A binder for this GTP-binding protein from an unclassified Clostridium faced a mixed surface of charged, polar and aromatic side chains. Covering such a site meant burying its greasy parts while replacing the hydrogen bonds its polar groups made with water. All structures and binding effects described here were predicted by computation, and none was measured.

The target sequence: MESYDIELKDRPAFLAANKMFETFSIDKLRAFSEEEIDKILLSLNQQEYGFIVRAKGIVQLSTKKLVYFDYTPHHYHWEYLETVKITKVTVIGSNLDKKKIVGIFY

The starting antibody Fv: VH: QVQLQQPGTDLVKPGASVKLSCKASGYTFTRYLLHWVKQRPGQGLEWIGNIVPHSGITNQNEKFKNKATLTVDKSSSTAYMHLSSLTSEDSAVYYCAISTRYNTYWGQGTTLTVSS VL: DIVMTQSQKFMSTSVGDRVSVTCKASQNIYIGVAWYQQKPGQSPKALIYSASSRSSGVPDRFTGSGSGTDFTLTISDVQSEDLTEYFCEQLYSGPYTFGGGTKLEIK

Folding the sequences together gives this model.
Amino acid sequence: MESYDIELKDRPAFLAANKMFETFSIDKLRAFSEEEIDKILLSLNQQEYGFIVRAKGIVQLSTKKLVYFDYTPHHYHWEYLETVKITKVTVIGSNLDKKKIVGIFY
Amino acid sequence: QVQLQQPGTDLVKPGASVKLSCKASGYTFTRYLLHWVKQRPGQGLEWIGNIVPHSGITNQNEKFKNKATLTVDKSSSTAYMHLSSLTSEDSAVYYCAISTRYNTYWGQGTTLTVSS
Amino acid sequence: DIVMTQSQKFMSTSVGDRVSVTCKASQNIYIGVAWYQQKPGQSPKALIYSASSRSSGVPDRFTGSGSGTDFTLTISDVQSEDLTEYFCEQLYSGPYTFGGGTKLEIK
């Protein structure tokens, strides 16, 4: 299971242009149902968000339990966490619509 | 050690339905999206859709919306694809697959033949 | 739907050669492409994800490159087992779509 370290390192910042690969984090997060987590993660391949290369985070369920998730194109999973200090979502991608992505998780 | 077991062949009559299976082992079945892909001889590969085994939520290629229904049985770690109103156009190899961040693992495929 | 085009259906090559298989997307897909190998009678095997990252266990002679609309799978020092078929797939946006395939044949 994995590391719940959700801090993404800067990509090798060779960054043909910084906006080609962007990273941002969401610290203000609502609670979710398990079904919402699945629906959100399944929806991240929509063109309106840009190209999300990876998203990972720790979020709280409506039941107060914490979950870790990890998303890449064509793949995601999530699992329960026993203990964690904070909730946070981090997204890496190209041409990201940050407002729309934040709106999914806020 | 990821394995996706599919029956090798299935022969069915036009107009019938069939339920193809994909039994998973070697990984936590509920943690990974499971995809279905169609390959007709000489026609390449077509993505049919995927299913979230944890919740049963599906995302499907519109082309297959009325042809394929995806389900899972978590207790047996088995994914199913039900194909209805079969025609010769449905004769193909059908694969199940899962992706991790670093790899994609494919079942061996089921060759479905729709013939009278 | 995003169309993935592999313009060469067949390519001739020899063991030891360097060969490049190309794939073109009908729109910008950034780096959202994967490459697969498929031998006759077998299921596809993943080679490359995210345009240039090798899947686990894939030899260094397979390299992927490109972004945007034009993508290339390059095989250096071709081995006899590499003389088979290769497909690209876009993973940018659903429905996910595959190229038509390129078969490498012995010259």

Residues were numbered sequentially along each chain, not by an antibody convention. Each mutant was built on and compared with the baseline, the best design so far.

The binder was altered by heavy-chain Ile57Leu with light-chain Gly94Pro, and its predicted grip stayed about the same. Leucine kept target Lys39 but traded Leu42 for Asp38, while proline settled against target Asn45, which glycine had only grazed. Light-chain Gln27 lost its hydrogen bond to target Gln47. Gains and losses may have cancelled, and neither swap was kept.

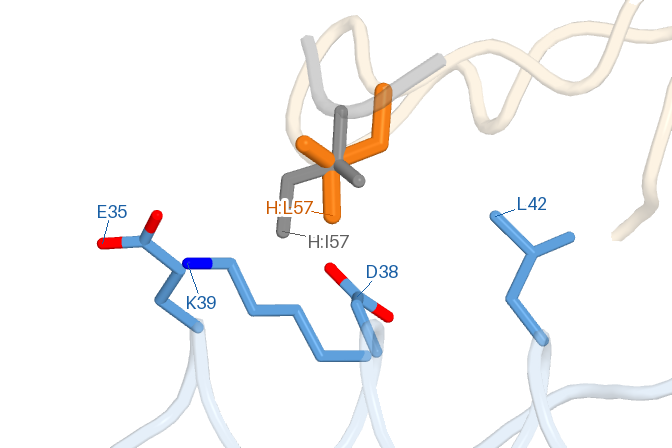
Heavy-chain Ile57Leu, with the old side chain gray, the new one orange, and target Asp38, Lys39 and Leu42 blue. Dashes in these pictures mark polar contacts in a single prediction; the description keeps to bonds found in a majority of the models.

When heavy-chain His54Arg was applied, binding was predicted to strengthen. Histidine had hydrogen-bonded to target Glu34. Arginine bonded instead to the backbone of target Trp78 and still lay against that residue, perhaps profiting from its longer reach. Heavy-chain Arg31 and Tyr32 also picked up target His77. This mutant became the baseline.

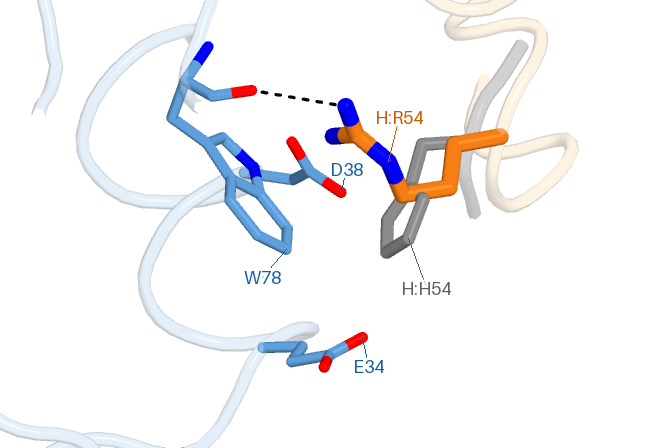
Heavy-chain His54Arg beside target Glu34 and Trp78.

For the heavy-chain Val52Ala/Ile57Val mutant, computed affinity improved. Position 52 moved its contact from target Leu42 to Asp38. Position 57, which in the baseline rested only on target Lys39, now also met Glu35, Asp38 and Leu42. Smaller side chains probably let the loop nestle against this helix, though neither swap could be credited alone. Both were carried forward.

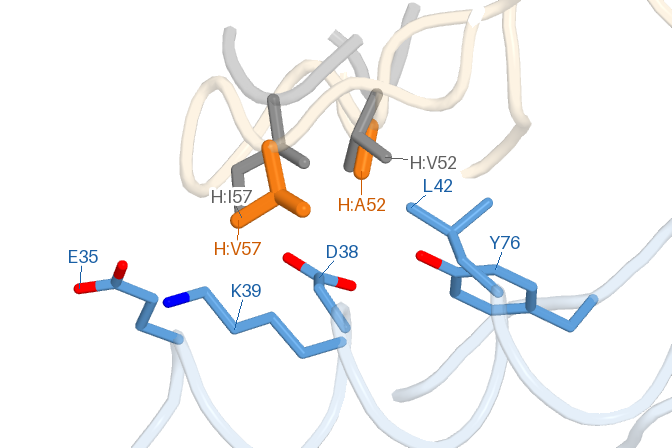
Heavy-chain Val52Ala/Ile57Val with target Glu35, Asp38, Lys39 and Leu42.

The predicted outcome of heavy-chain Val57Ala with light-chain Tyr49Phe/Tyr92Ile was a large loss of binding. Alanine scarcely reached the helix that valine had covered, and isoleucine held target Phe51 but gave up Gln47. Position 49 had no stable contact before or after. Lost packing seemed the likely cause, and the baseline stood.

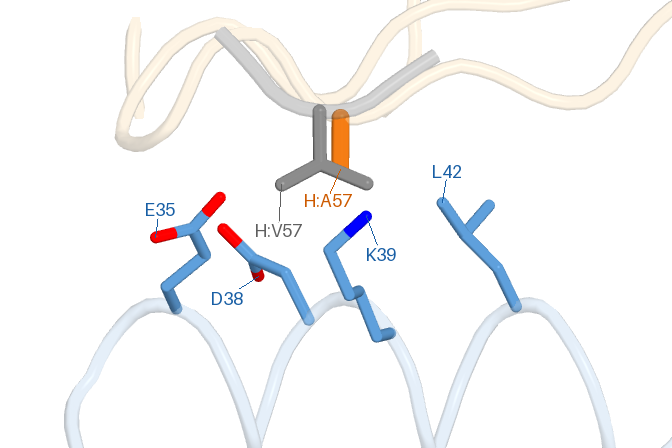
Heavy-chain Val57Ala facing target Asp38, Lys39 and Leu42.

The binder received heavy-chain Arg54Lys/Thr100Asp with light-chain Ser93Gly, and its modelled grip loosened sharply. Lysine still engaged target Trp78, and aspartate, like threonine, only brushed target His75. Glycine gave up serine's hydrogen bond and packing with target Gln47, a plausible but unisolated cause. None of the swaps was kept.

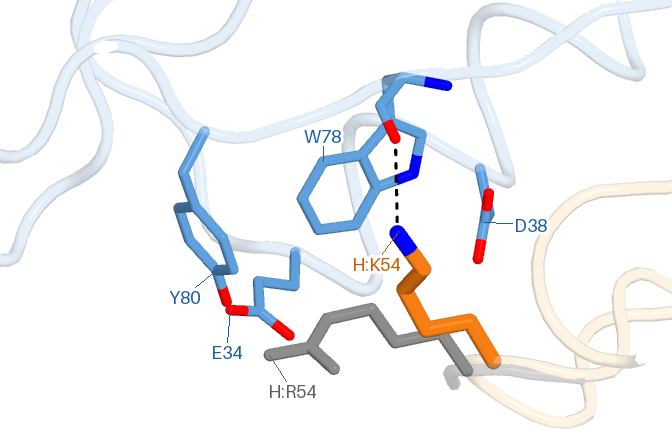
Heavy-chain Arg54Lys near target Trp78 and Tyr80.

When light-chain Ser93Tyr was applied, binding was expected to weaken. The ring lay against target Gln46 and Gln47 but did not reproduce serine's hydrogen bond to Gln47. Extra surface apparently could not replace a well-placed hydroxyl, so serine stayed.

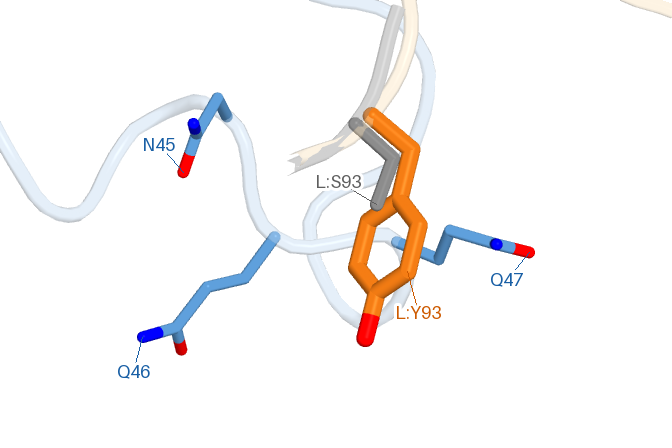
Light-chain Ser93Tyr beside target Gln46 and Gln47.

For the heavy-chain Ser99Leu mutant, predicted affinity declined. Leucine still touched target His74, but its hydrocarbon side chain could not make serine's hydrogen bond. New bonds to His74 from the backbone of heavy-chain Thr100 and Arg101 seemingly did not compensate, and the swap was dropped.

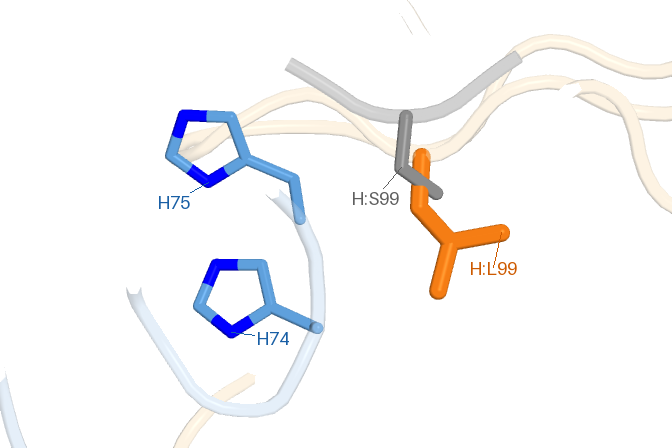
Heavy-chain Ser99Leu with target His74 and His75.

The computed outcome of light-chain Tyr30Arg/Ile31Leu/Gly32Asp was a large loss of binding. Position 30 kept target Phe51 but lost Ser94 and Asn95, and position 31 left target Phe21 and Phe51. Aspartate formed a hydrogen bond to target His74, and the whole binder shifted. Disturbing the cover over this aromatic patch was probably costly, and the baseline remained.

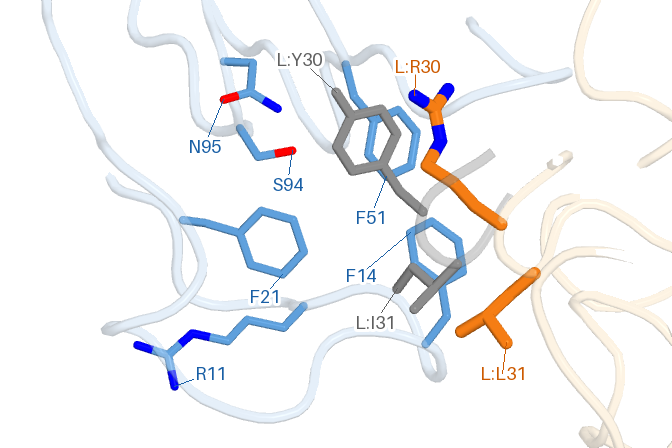
Light-chain Tyr30Arg/Ile31Leu near target Phe21, Phe51 and Asn95.

The binder was altered by heavy-chain Arg101Gly with light-chain Leu91Ile/Ser93Asn, which loosened its predicted grip. Glycine erased a salt bridge to target Asp70. Isoleucine kept target His74 and added Pro73, while asparagine moved the hydrogen bond from target Gln47 to the Asn45 backbone. The missing ion pair may have mattered, but the effects were entangled. All three swaps were discarded.

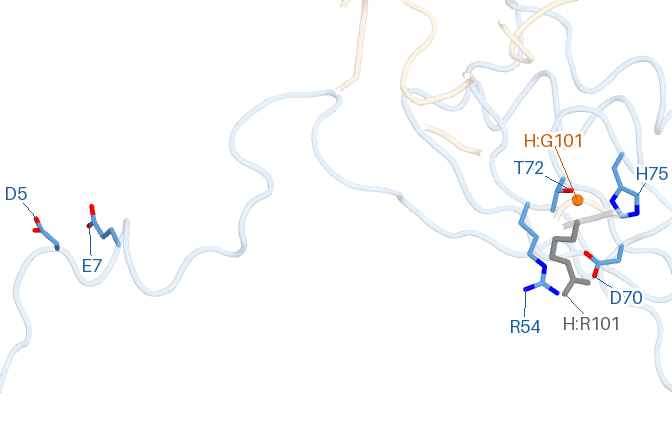
Heavy-chain Arg101Gly beside target Arg54, Asp70 and Thr72.

When heavy-chain Ala52Val/Val57Leu/Thr58Ser was applied, modelled binding weakened. Valine added contact with target Leu42, leucine lost target Glu35, and serine lost threonine's faint touch on Leu42. Nearby, heavy-chain Ser55 let go of target Asp38, suggesting that added bulk displaced the loop. The baseline was retained.

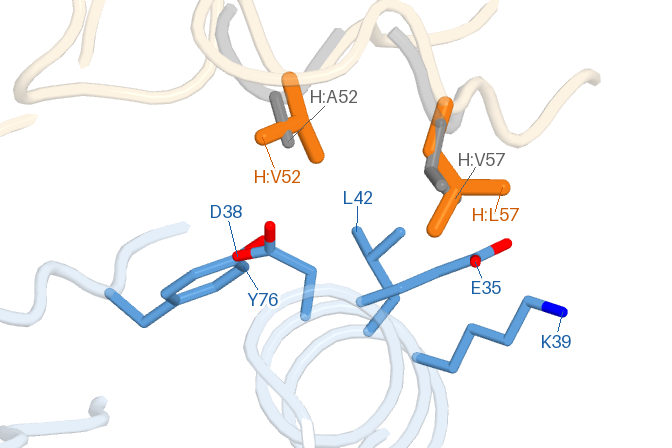
Heavy-chain Ala52Val/Val57Leu facing target Glu35, Asp38 and Leu42.

For the mutant combining heavy-chain Ser55Thr with light-chain Gly32Ala/Gly94Pro, predicted affinity improved. Threonine preserved the hydrogen bond to target Asp38 and added packing against Glu34 and Glu35. Alanine rested on target Phe51, which glycine had hardly reached, and proline exchanged a backbone hydrogen bond with target Asn45 for packing. Hydrogen bonds around target His74 also rearranged. The added carbons may have filled small gaps, and replacing glycines may have stiffened the loops. The three swaps entered the baseline together, their separate shares unknown.

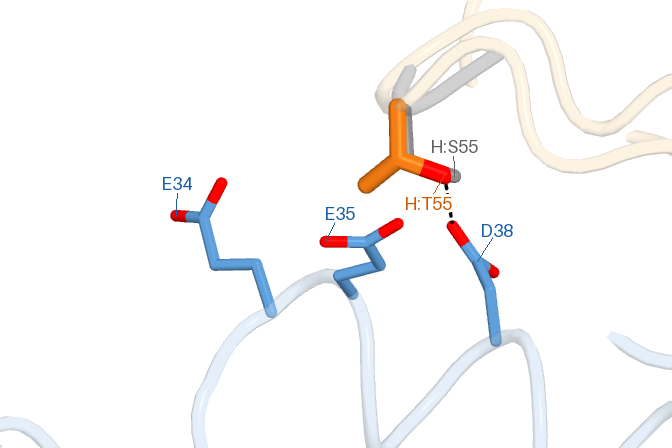
Heavy-chain Ser55Thr with target Glu34, Glu35 and Asp38.

The outcome of heavy-chain Ser99Ile was a loss of predicted binding. Isoleucine stayed against target His74 but lost serine's hydrogen bond to its backbone, and heavy-chain Thr100 lost its own bond to that histidine. As with leucine, a bulky nonpolar group seemed ill suited to this polar spot. Serine was kept.

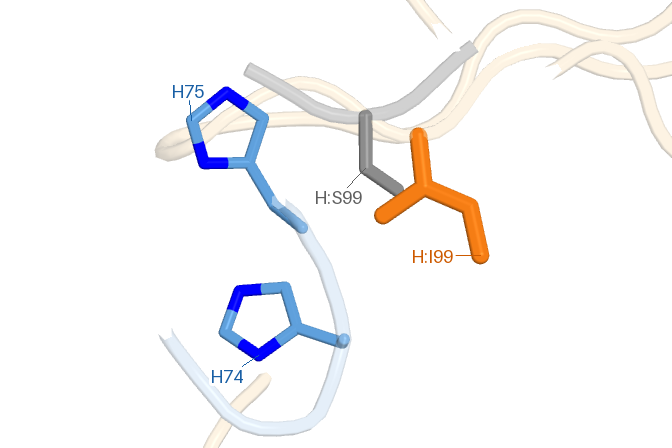
Heavy-chain Ser99Ile beside target His74 and His75.

The binder received heavy-chain Arg31Glu/Ser99Ile with light-chain Tyr96Phe, and its computed grip loosened greatly. Glutamate turned a salt bridge with target Glu79 into a meeting of like charges. Isoleucine again lacked the bond to target His74, and phenylalanine, having no hydroxyl, lost the bond to target Asn45. The penalties probably accumulated, and the mutant was set aside.

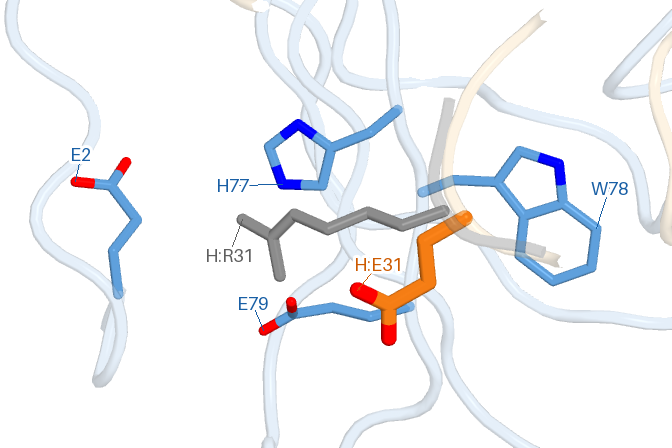
Heavy-chain Arg31Glu near target His77 and Glu79.

When heavy-chain Arg31Glu was applied alone, binding was predicted to weaken. Arginine's packing and hydrogen bond with target His77 vanished, as did its salt bridge to target Glu79, which likely repelled the new carboxylate. The loss was smaller than in the triple mutant, so charge reversal seemed to explain only part of that result. Arginine stayed.

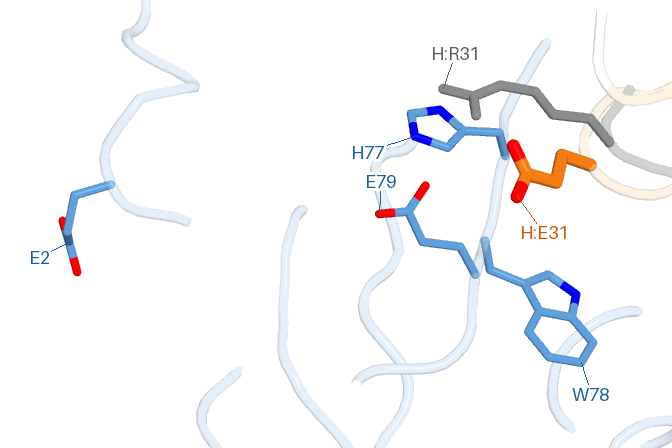
Heavy-chain Arg31Glu with target His77, Trp78 and Glu79.

For the heavy-chain Asn50Val/Thr55Asn mutant, computed affinity declined. Position 50 only skimmed target Leu42 either way. Asparagine at 55 kept threonine's contacts and even added a hydrogen bond to the target Glu34 backbone. These local contacts did not explain the decline, although heavy-chain Val57 did lose target Glu35. Neither swap was retained.

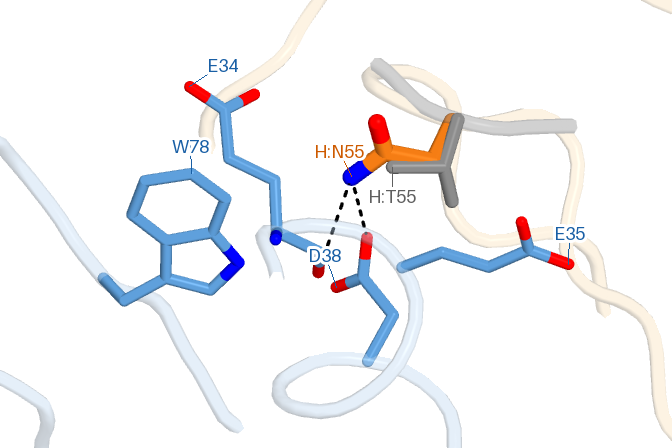
Heavy-chain Thr55Asn facing target Glu34, Glu35 and Asp38.

The outcome of light-chain Tyr49Leu was essentially no change in predicted binding. This framework position now lay against target His74, and leucine did so just as tyrosine had, suggesting that the ring was dispensable. The baseline kept tyrosine.

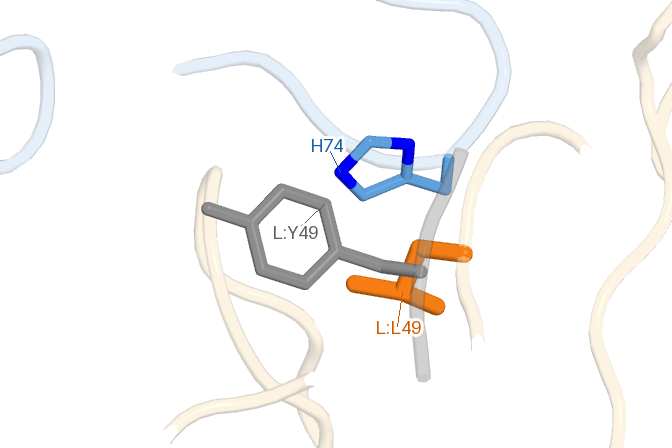
Light-chain Tyr49Leu beside target His74.

The binder was altered by heavy-chain Arg101Gly alone, and its modelled grip loosened. Arginine had formed salt bridges with target Asp10 and Asp70 and leaned on target His75, whereas glycine made only glancing contacts. Attraction to the two carboxylates apparently outweighed repulsion from nearby target Arg54, and arginine was retained.

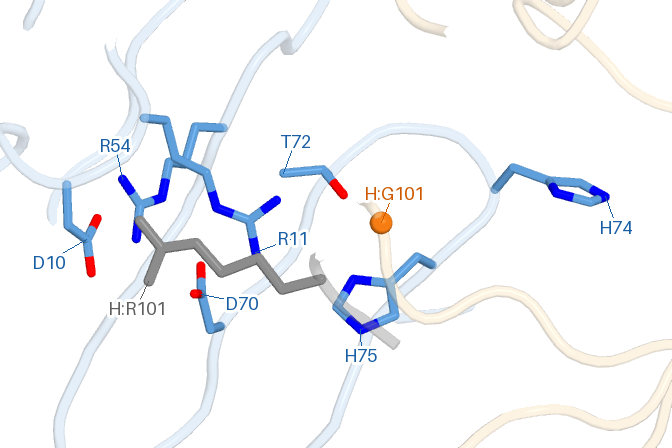
Heavy-chain Arg101Gly with target Asp10, Arg54 and Asp70.

When heavy-chain Arg101Gly was applied with light-chain Leu91Val/Ser93Asn, binding was expected to weaken. Valine held target His74 as leucine had, and asparagine kept the hydrogen bond to target Gln47 while adding one to the Asn45 backbone. Glycine's backbone bonded to target Arg11, but these gains seemingly could not replace the salt bridges. The baseline stood.

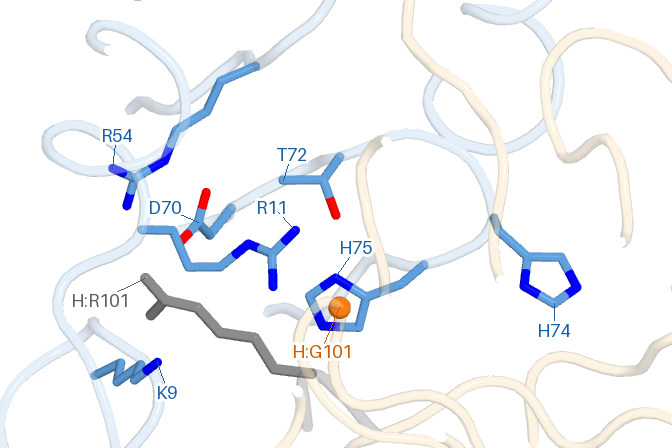
Heavy-chain Arg101Gly near target Arg11, Arg54 and Asp70.

The best design overall carried heavy-chain Val52Ala/His54Arg/Ser55Thr/Ile57Val and light-chain Gly32Ala/Gly94Pro, and it was predicted to bind far better than the start.

Its sequence: VH: QVQLQQPGTDLVKPGASVKLSCKASGYTFTRYLLHWVKQRPGQGLEWIGNIAPRTGVTNQNEKFKNKATLTVDKSSSTAYMHLSSLTSEDSAVYYCAISTRYNTYWGQGTTLTVSS VL: DIVMTQSQKFMSTSVGDRVSVTCKASQNIYIAVAWYQQKPGQSPKALIYSASSRSSGVPDRFTGSGSGTDFTLTISDVQSEDLTEYFCEQLYSPPYTFGGGTKLEIK

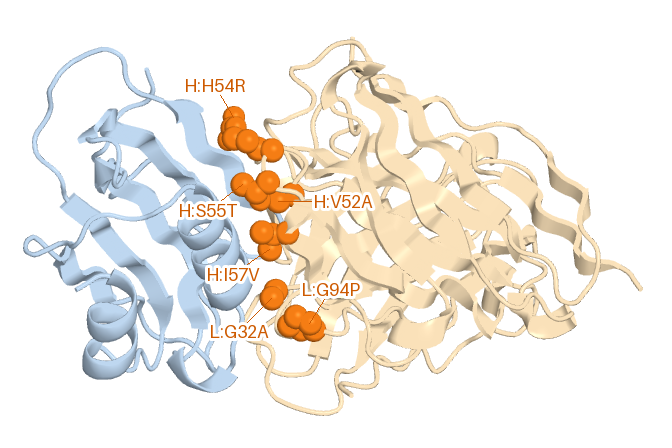
The final complex, with the target pale blue, the binder pale orange and side chains that differ from the start as orange spheres.

On the heavy chain, the predictions favored arginine at 31 facing target Glu79, at 101 facing target Asp10 and Asp70, and at 54 against target Trp78. Along the target helix they favored a compact combination of heavy-chain Ala52, Thr55 and Val57. Small hydrogen-bonding side chains were preferred at heavy-chain 99, beside target His74, and at light-chain 93, beside target Gln47. In the favored light chain, Tyr30, Ile31, Ala32 and Tyr92 covered target Phe51 while Pro94 and Tyr96 met target Asn45, although these positions were changed only in combinations. The predictions argued against placing an acid opposite target Glu79, removing salt bridges, replacing those two serines with bulky residues, or uncovering the aromatic patch.